# Reshaping a minibinder against a Pezizales glutaredoxin-like protein

The target is a glutaredoxin-like protein from the Pezizales fungi, possibly one domain of a longer chain.

Target sequence: MHPTIRLLLSSSSKPLPPHTLTITLFTRPTCSLCTTAKHVLAQTWEKQHFEYREVDIMDPGNFVGAREYEFDVPVIHIQPTKSVIERTSEVAEGVRWRKLMHRFEVKDVLGGMREVELGG

The starting design is a helical minibinder of 85 residues: SYKAIMRLLKRLLKKLKKLRKKVIKALKAGDSARARALFEQFRKTALRLINEYNDHPGMEEDPDMVRRVNRVREEARALQRAVAQ

The predicted pose of the binder on its target:
């Protein structure tokens, strides 16, 4: 989206509708940082809505590429909902997106969402 | 306590060093089944190290421990790729 068009929409309309961004959390059940990340994402959602999907990297029906994060969870991907490809951790070349890992707070997630929205 | 956790992390790091050597030796010998079995031991031990490290935020203030844990992450990913071939 062109930055000028975004500014016009912001000044003349309601905030971006829910689900224009998707946050994918890569996680495991026995992971205290992952539990913290879920709480951070819940708090972030109350401030700015997004489509949420959760990937358990130990699940046999895993997303393609999710096993790459086995030693780094929690990991989140922040990307435009239109760019989401079903059942893969891959993000298409040229798409603006952000990756946060391990420890992050509400302000970090909101910052990442802003960066994705601004296009650059 | 900090000292007890530090001793545990160092013990796990020592075990991981030995396991890595065994995985590499099995790979060089072409023994894929043994390499996979040894890698599973490495994987479980690495995850335990990372979980204990993460559960004690004070450990992130030790630059040496940060570096060693990150190296384990890198080694684990490399071994996983090598064993999958």
């Amino acid at each position: 989206m062109h930055p000028t068009i975004r500014l016009l929409l912001s000044s003349s309309s309601k905030p971006l509708p829910p689900h224009t961004l998707t946050i994918t959390l890569f996680t495991r059940p026995t992971c205290s940082l992952c539990t913290t990340a879920k709480h951070v994402l819940a708090q972030t959602w109350e401030k700015q809505h997004f489509e949420y999907r959760e990937v358990d990297i130990m699940d046999p029906g895993n997303f393609v590429g999710a096993r790459e994060y086995e030693f780094d969870v929690p990991v989140i991907h922040i990307q435009p909902t239109k760019s989401v490809i079903e059942r893969t951790s891959e993000v298409a070349e040229g798409v603006r997106w952000r990756k946060l890992m391990h420890r992050f707070e509400v302000k970090d997630v909101l910052g990442g969402m802003r960066e994705v929205e601004l296009g650059g | 306590s900090y000292k007890a956790i530090m001793r545990l992390l160092k013990r796990l790091l020592k075990k991981l060093k030995k396991l890595r050597k065994k995985v590499i030796k099995a790979l060089k010998a072409g023994d894929s089944a043994r390499a996979r079995a040894l890698f599973e031991q490495f994987r479980k031990t690495a995850l335990r190290l990372i979980n204990e490290y993460n559960d004690h935020p004070g450990m992130e203030e030790d630059p040496d421990m940060v570096r060693r844990v990150n190296r384990v992450r890198e080694e684990a990913r490399a071994l996983q790729r090598a064993v999958a071939q």

The site on the target is mostly loop, comprising Arg28, Thr30, Met58, Glu70, Phe71, Asp72, His102 and Arg103, with Ser32, Leu33, Arg67 and Glu68 contributed by helices. All structures and outcomes here are computed, not measured. Each variant is made from, and compared with, the working design, the best one so far.

## 1. R73D + A76V

On binder helix 4, Arg73 hydrogen-bonds to the backbone of target Phe71, lies against Phe71 and His102, and forms a salt bridge with Asp72. Binder Ala76 also touches Phe71.

With R73D + A76V, the binder's predicted hold loosens sharply, and no reliable complex emerges. Aspartate probably cannot replace arginine's reach and may repel target Asp72, though the valine could contribute too.

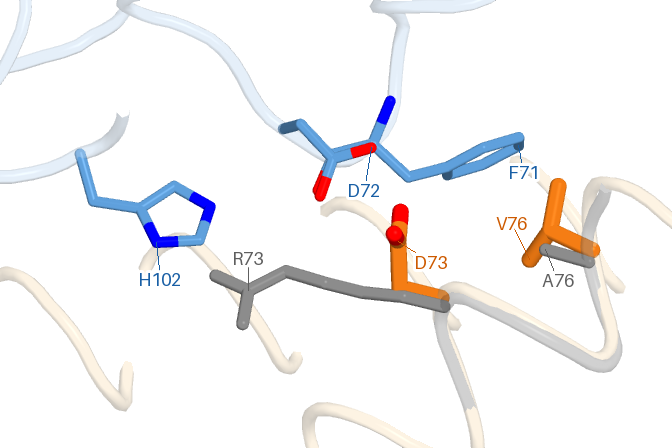
R73D + A76V laid onto the earlier design's pose near target Phe71, Asp72 and His102, with old side chains gray, new ones orange and target residues blue. Here and below, any dashes link polar atoms that lie close in one sampled model; a bond that most other predictions lack is treated as absent in the text.

## 2. R43K + N51Q + E60Y + Q80I

On helix 2, binder Arg43 pairs with target Glu70 and touches Phe71, while binder Asn51 hydrogen-bonds to target Arg28. Binder Glu60, on helix 3, pairs with target Arg103, and binder Gln80, on helix 4, hydrogen-bonds to Glu70.

Honestly, this mutant looks like a step backward in predicted binding. Lys43 and Ile80 touch target Phe71 and Tyr60 rests on Arg103, but Gln51 finds no steady partner. The old polar links vanish, along with binder Asp55's hydrogen bond to target Ser32, and packing apparently cannot compensate.

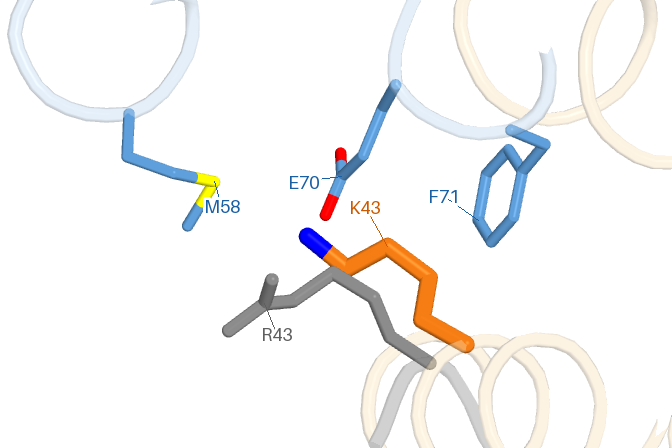
R43K beside target Met58, Glu70 and Phe71.

## 3. R43D + A76S

Binder Arg43 and Ala76 both contact target Phe71, and the arginine also pairs with Glu70.

There is reason to expect much weaker binding. The model finds no convincing placement, so repulsion between Asp43 and target Glu70 is only a plausible explanation.

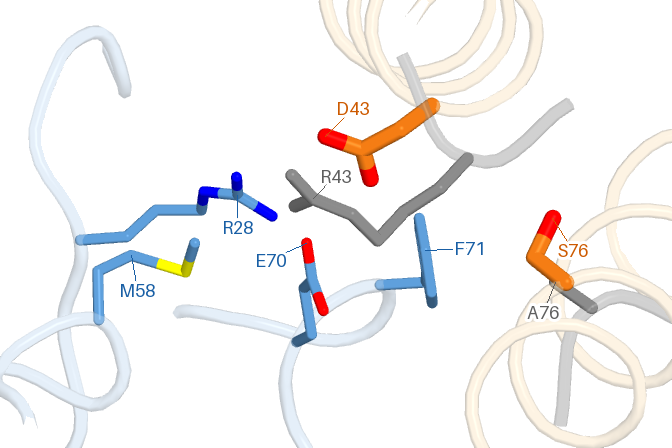
R43D + A76S with target Arg28, Met58, Glu70 and Phe71.

## 4. D55T + R73V

Binder Asp55, on helix 2, hydrogen-bonds to target Ser32, while binder Arg73 spans target Phe71, Asp72 and His102.

This variant is one to drop, predicted to bind far worse and without a dependable pose. Valine offers none of arginine's polar chemistry, which may account for part of the loss.

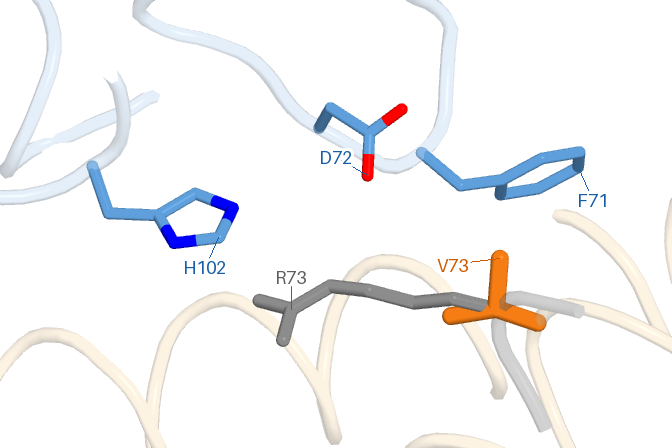
R73V near target Phe71, Asp72 and His102.

## 5. L47I + R73K + A76L + R77Y

Binder Leu47, on helix 2, joins Arg73 and Ala76 around target Phe71. Binder Arg73 and Arg77 both pair with target Asp72.

In predicted binding, these changes leave the binder far inferior to the working design, its position unresolved. Keeping a positive charge at 73 is apparently insufficient when its surroundings also change.

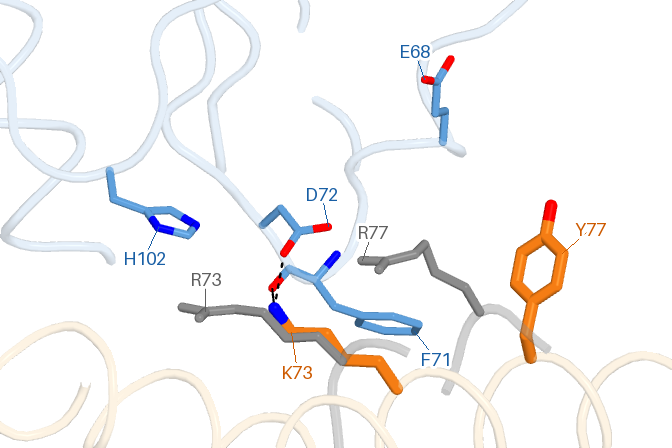
R73K + R77Y with target Glu68, Phe71, Asp72 and His102.

## 6. R43K + E60T

Binder Arg43 and Glu60 form salt bridges with target Glu70 and Arg103, respectively.

With R43K + E60T, the modelled hold loosens. Lys43 keeps its bridge, but Thr60 only grazes Arg103, and binder Arg73 no longer packs against target Phe71. Either loss could matter.

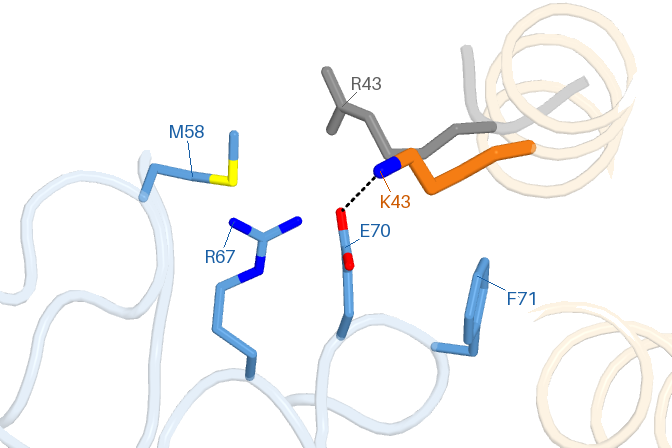
R43K among target Met58, Arg67, Glu70 and Phe71.

## 7. N51Q + N54Q + D55Y + A76V

Binder Asn54, on helix 2, touches target Leu33 and makes a backbone hydrogen bond with Arg103. Binder Asn51, Asp55 and Ala76 meet target Arg28, Ser32 and Phe71, respectively.

Frankly, the prediction looks like a long step backward, with no trustworthy complex. Every replacement is larger, so crowding is a reasonable guess.

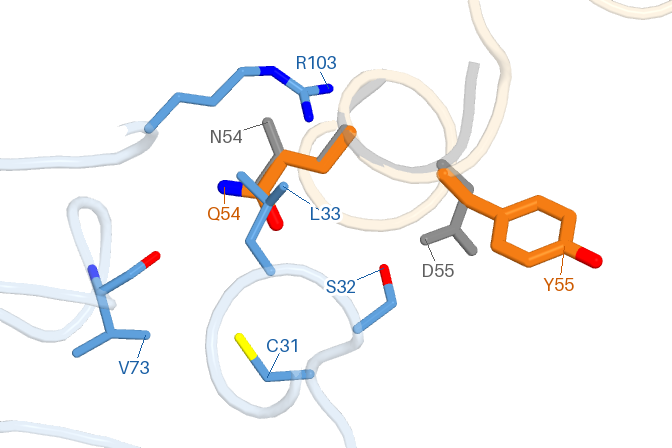
N54Q + D55Y laid onto the earlier design's pose near target Ser32, Leu33 and Arg103.

## 8. A46V + E60D

Binder Ala46, on helix 2, just brushes target Phe71, and binder Glu60 pairs with target Arg103.

We can expect binding to be neither stronger nor weaker. Val46 meets Phe71 more fully, while the shorter Asp60 keeps the salt bridge but loses its packing. These effects may cancel, and the starting design stays.

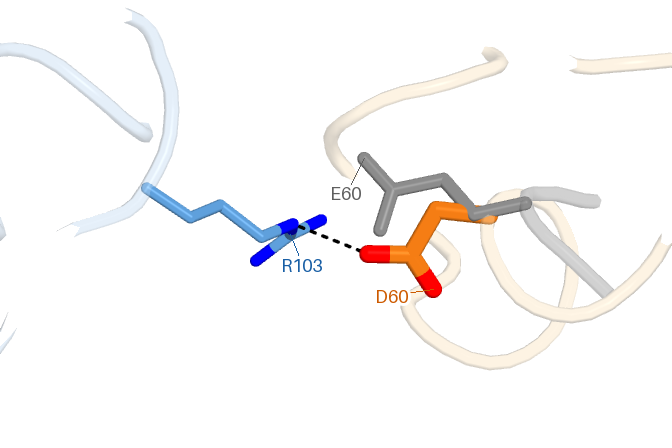
E60D beside target Arg103.

## 9. L47S + E60R + R73Q + Q80D

Binder Leu47 and Arg73 lie against target Phe71, while binder Glu60 and Gln80 engage target Arg103 and Glu70.

This variant goes, with far worse computed binding and no settled pose. It plausibly strips cover from Phe71 while setting like charges against both Arg103 and Glu70.

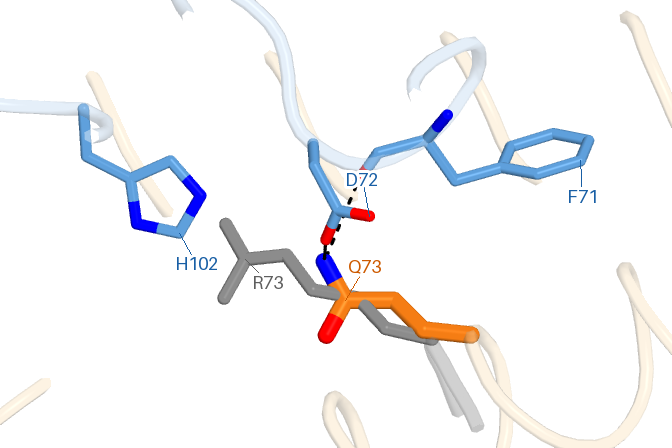
R73Q with target Phe71, Asp72 and His102.

## 10. A46L + I50H + N54S + R73A

Binder Ile50, on helix 2, and Arg73 press on target Phe71, with binder Ala46 at the margin. Binder Asn54 meets target Leu33 and Arg103.

For binding, the model rates this variant far below the working design and cannot place it reliably. Losing the arginine and putting a polar ring beside Phe71 are both suspects.

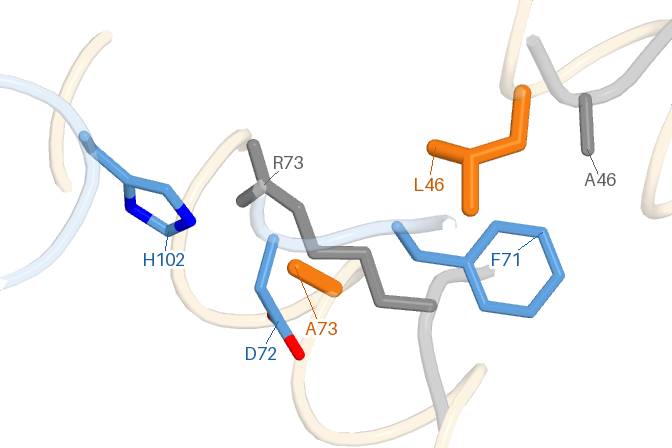
R73A + A46L near target Phe71, Asp72 and His102.

## 11. L47A + A76L

Binder Leu47 and Ala76 touch target Phe71 from different helices, and here they trade side chains.

With this swap, the predicted hold loosens greatly, leaving no credible pose. Composition is unchanged, which suggests that the placement of bulk around Phe71 matters.

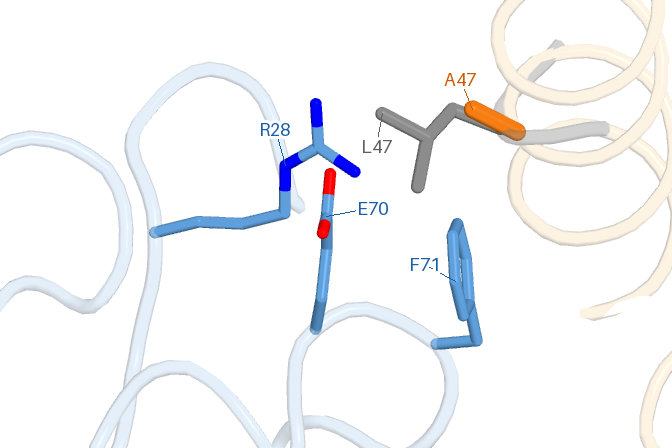
L47A beside target Arg28, Glu70 and Phe71.

## 12. N51D + A76G

Binder Asn51 hydrogen-bonds to target Arg28, and binder Ala76 rests against target Phe71.

Honestly, this mutant looks like an improvement in predicted binding, and it becomes the working design. Asp51 forms a salt bridge with Arg28. Gly76 hardly reaches Phe71, but binder Phe39, on helix 2, now contacts that ring. Adding a complementary charge with almost no change of shape is the likelier benefit, although neither change is isolated.

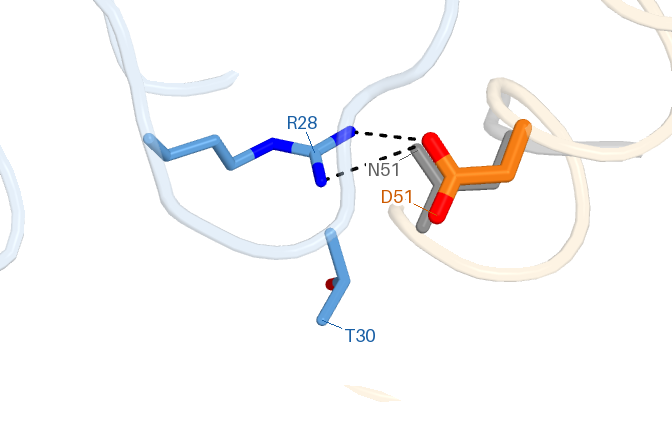
N51D with target Arg28 and Thr30.

## 13. F39E + L47R + D51Q + N54Q

Binder Phe39 and Leu47 cover target Phe71, binder Asp51 pairs with target Arg28, and binder Asn54 meets target Leu33 and Arg103.

There is reason to expect weaker binding. Arg47 touches target Met58 and Phe71 and bridges to Glu70, and Gln54 preserves the old contacts. However, Glu39 disengages and Gln51 makes only a hydrogen bond to Arg28, losses that seem to outweigh the new bridge.

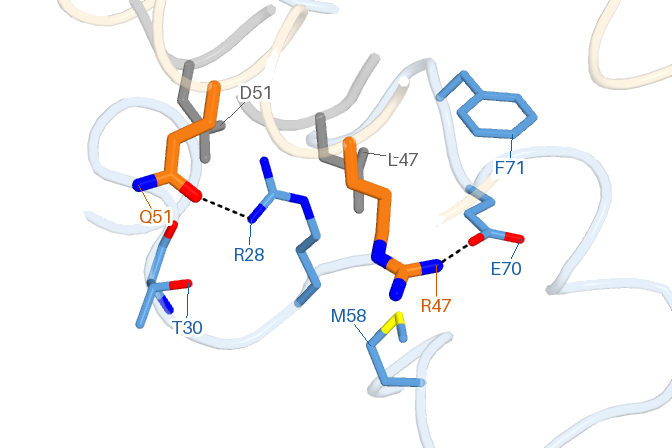
L47R + D51Q among target Arg28, Met58, Glu70 and Phe71.

## 14. R43K + R77D

Binder Arg43 pairs with target Glu70, and binder Arg77 with target Asp72.

This variant is a discard, predicted to bind worse. Lys43 retains the bridge but packs less against Glu70, and Asp77 puts a negative charge near Asp72. Both could carry a cost.

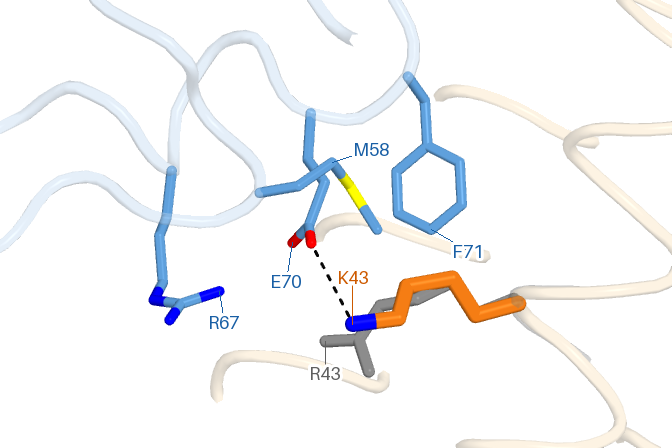
R43K near target Met58, Arg67, Glu70 and Phe71.

## 15. L47Q + I50D + D55Q + P57Q

Binder Leu47 and Ile50 sit against target Phe71, and binder Asp55 bonds to target Ser32. Binder Pro57, on helix 3, skims target Arg103.

In modelled binding, the result is far inferior to the working design. Gln47 and Asp50 leave Phe71 for target Arg28, the aspartate forming a salt bridge. Gln55 loses the Ser32 bond, and Gln57 has no steady partner. Nearby contacts shift too, with binder Phe42 meeting Phe71 as binder Arg43 leaves it. New polar contacts seem a poor substitute for the original hydrophobic cover.

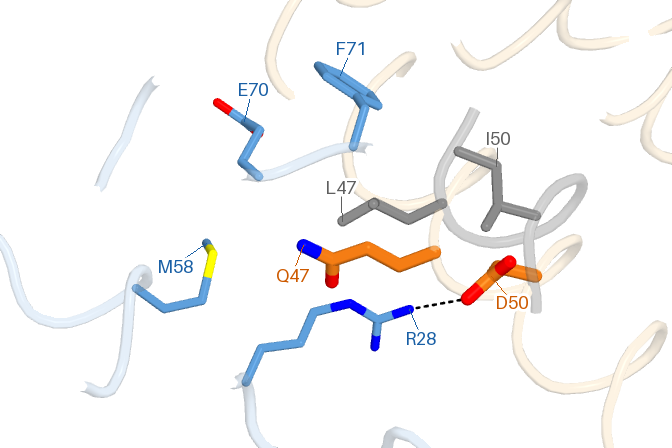
L47Q + I50D with target Arg28, Met58, Glu70 and Phe71.

## 16. G76A + Q80M

In the working design, binder Gly76 only grazes target Phe71, and binder Gln80 scarcely reaches target Arg67 and Glu70.

With G76A + Q80M, the predicted hold is essentially unchanged, and neither change is kept. Ala76 regains contact with Phe71 as binder Phe39 loses it, while Met80 makes only glancing contacts. Alanine and glycine both appear acceptable at 76.

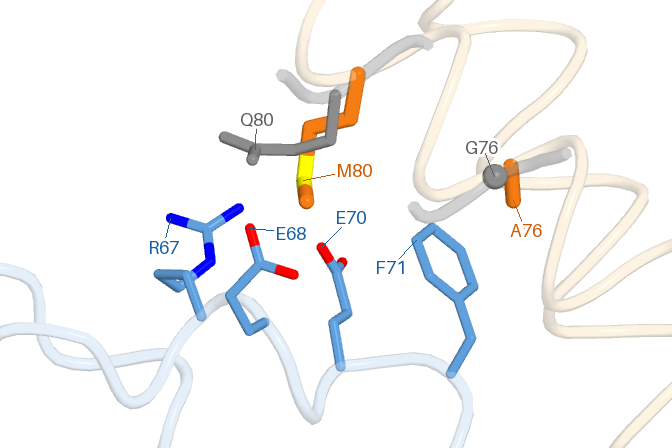
Q80M + G76A near target Arg67, Glu68, Glu70 and Phe71.

## 17. R43D + D51M

Binder Arg43 and Asp51 pair with target Glu70 and Arg28, respectively.

This mutant looks, in the prediction, like a large step backward, with no well-defined complex. Neither replacement can maintain its predecessor's salt bridge, which is the probable trouble.

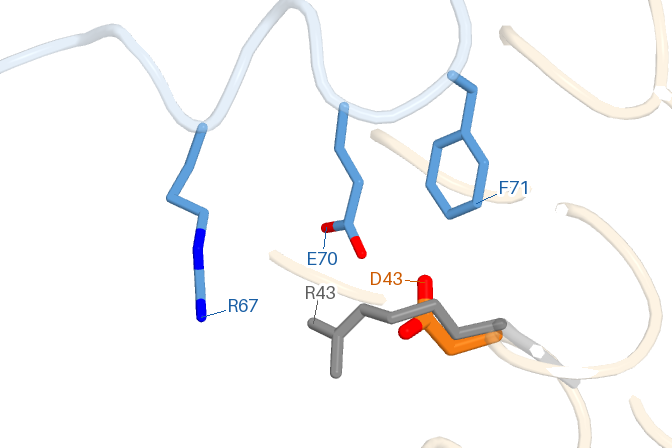
R43D beside target Arg67, Glu70 and Phe71.

## 18. R20H + E60L + R77D + Q80R

Binder Arg20, on helix 1, has no lasting target contact. Binder Glu60 and Arg77 pair with target Arg103 and Asp72, while binder Gln80 brushes target Arg67 and Glu70.

There is reason to expect stronger binding, and all these changes enter the working design. Arg80 gains a salt bridge with Glu70, Leu60 lies against Arg103, and His20 remains unengaged. Asp77 again sits near the like-charged Asp72, as in variant 14, so it may be merely tolerated. The new bridge plausibly helps offset those surrendered.

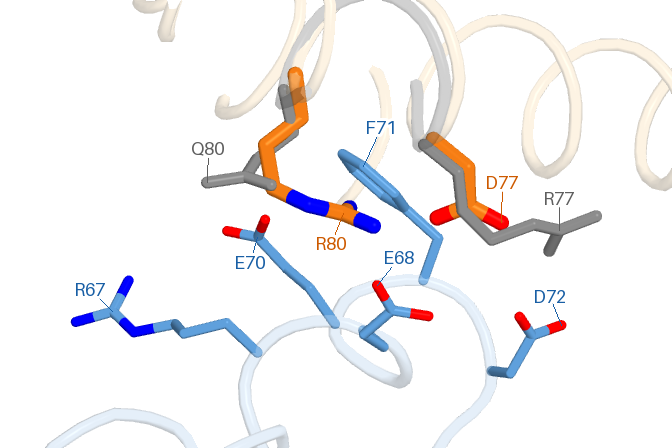
Q80R + R77D with target Arg67, Glu70, Phe71 and Asp72.

## 19. D51N + R80Q

Binder Asp51 and Arg80, paired with target Arg28 and Glu70, return to their starting identities.

This variant is dropped, with far worse predicted binding. Both bridges become hydrogen bonds, Gln80 also touches target Arg67, and binder Arg73 loses its bridge to target Asp72. This supports the value of the charges at 51 and 80 together, without separating them.

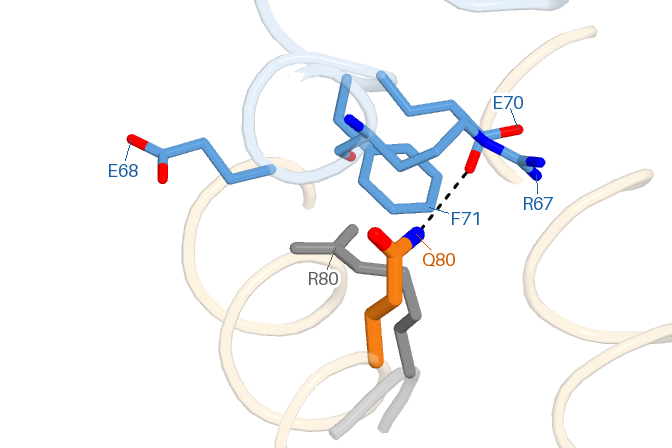
R80Q near target Arg67, Glu68, Glu70 and Phe71.

## What this target wants

The best design is variant 18, carrying R20H + N51D + E60L + A76G + R77D + Q80R. Its interface is confidently modelled, and its predicted binding is far better than the starting design's.

Final sequence: SYKAIMRLLKRLLKKLKKLHKKVIKALKAGDSARARALFEQFRKTALRLIDEYNDHPGMLEDPDMVRRVNRVREEGDALRRAVAQ

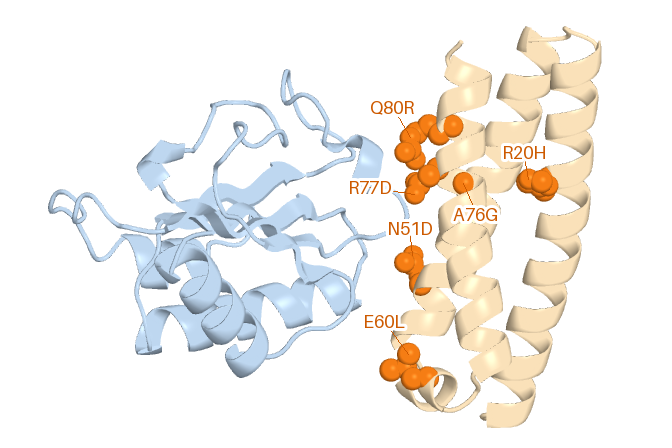
The final complex, with the target pale blue, the binder pale orange and side chains that differ from the start as orange spheres.

The predictions favor a hydrophobic seat for target Phe71, built from binder Leu47 and Ile50, with alanine or valine at 46 and glycine or alanine at 76. They also favor keeping binder Arg73, which engages target Phe71, Asp72 and His102. Every variant replacing it fares far worse, though always with other changes alongside.

Around that seat, the models prefer complementary charges: binder Asp51 for target Arg28, and binder Arg43 and Arg80 for target Glu70. Binder Asn54 and Asp55 supply hydrogen bonds to target Arg103 and Ser32. The salt bridges from binder positions 60 and 77 appear dispensable, at least with Leu60 and Arg80 present.

The predictions argue against aspartate at binder position 43, side chains larger than alanine at 76, and small or polar replacements at 47 and 50. Because the changes always come in combination, these preferences are better supported as a pattern than one position at a time.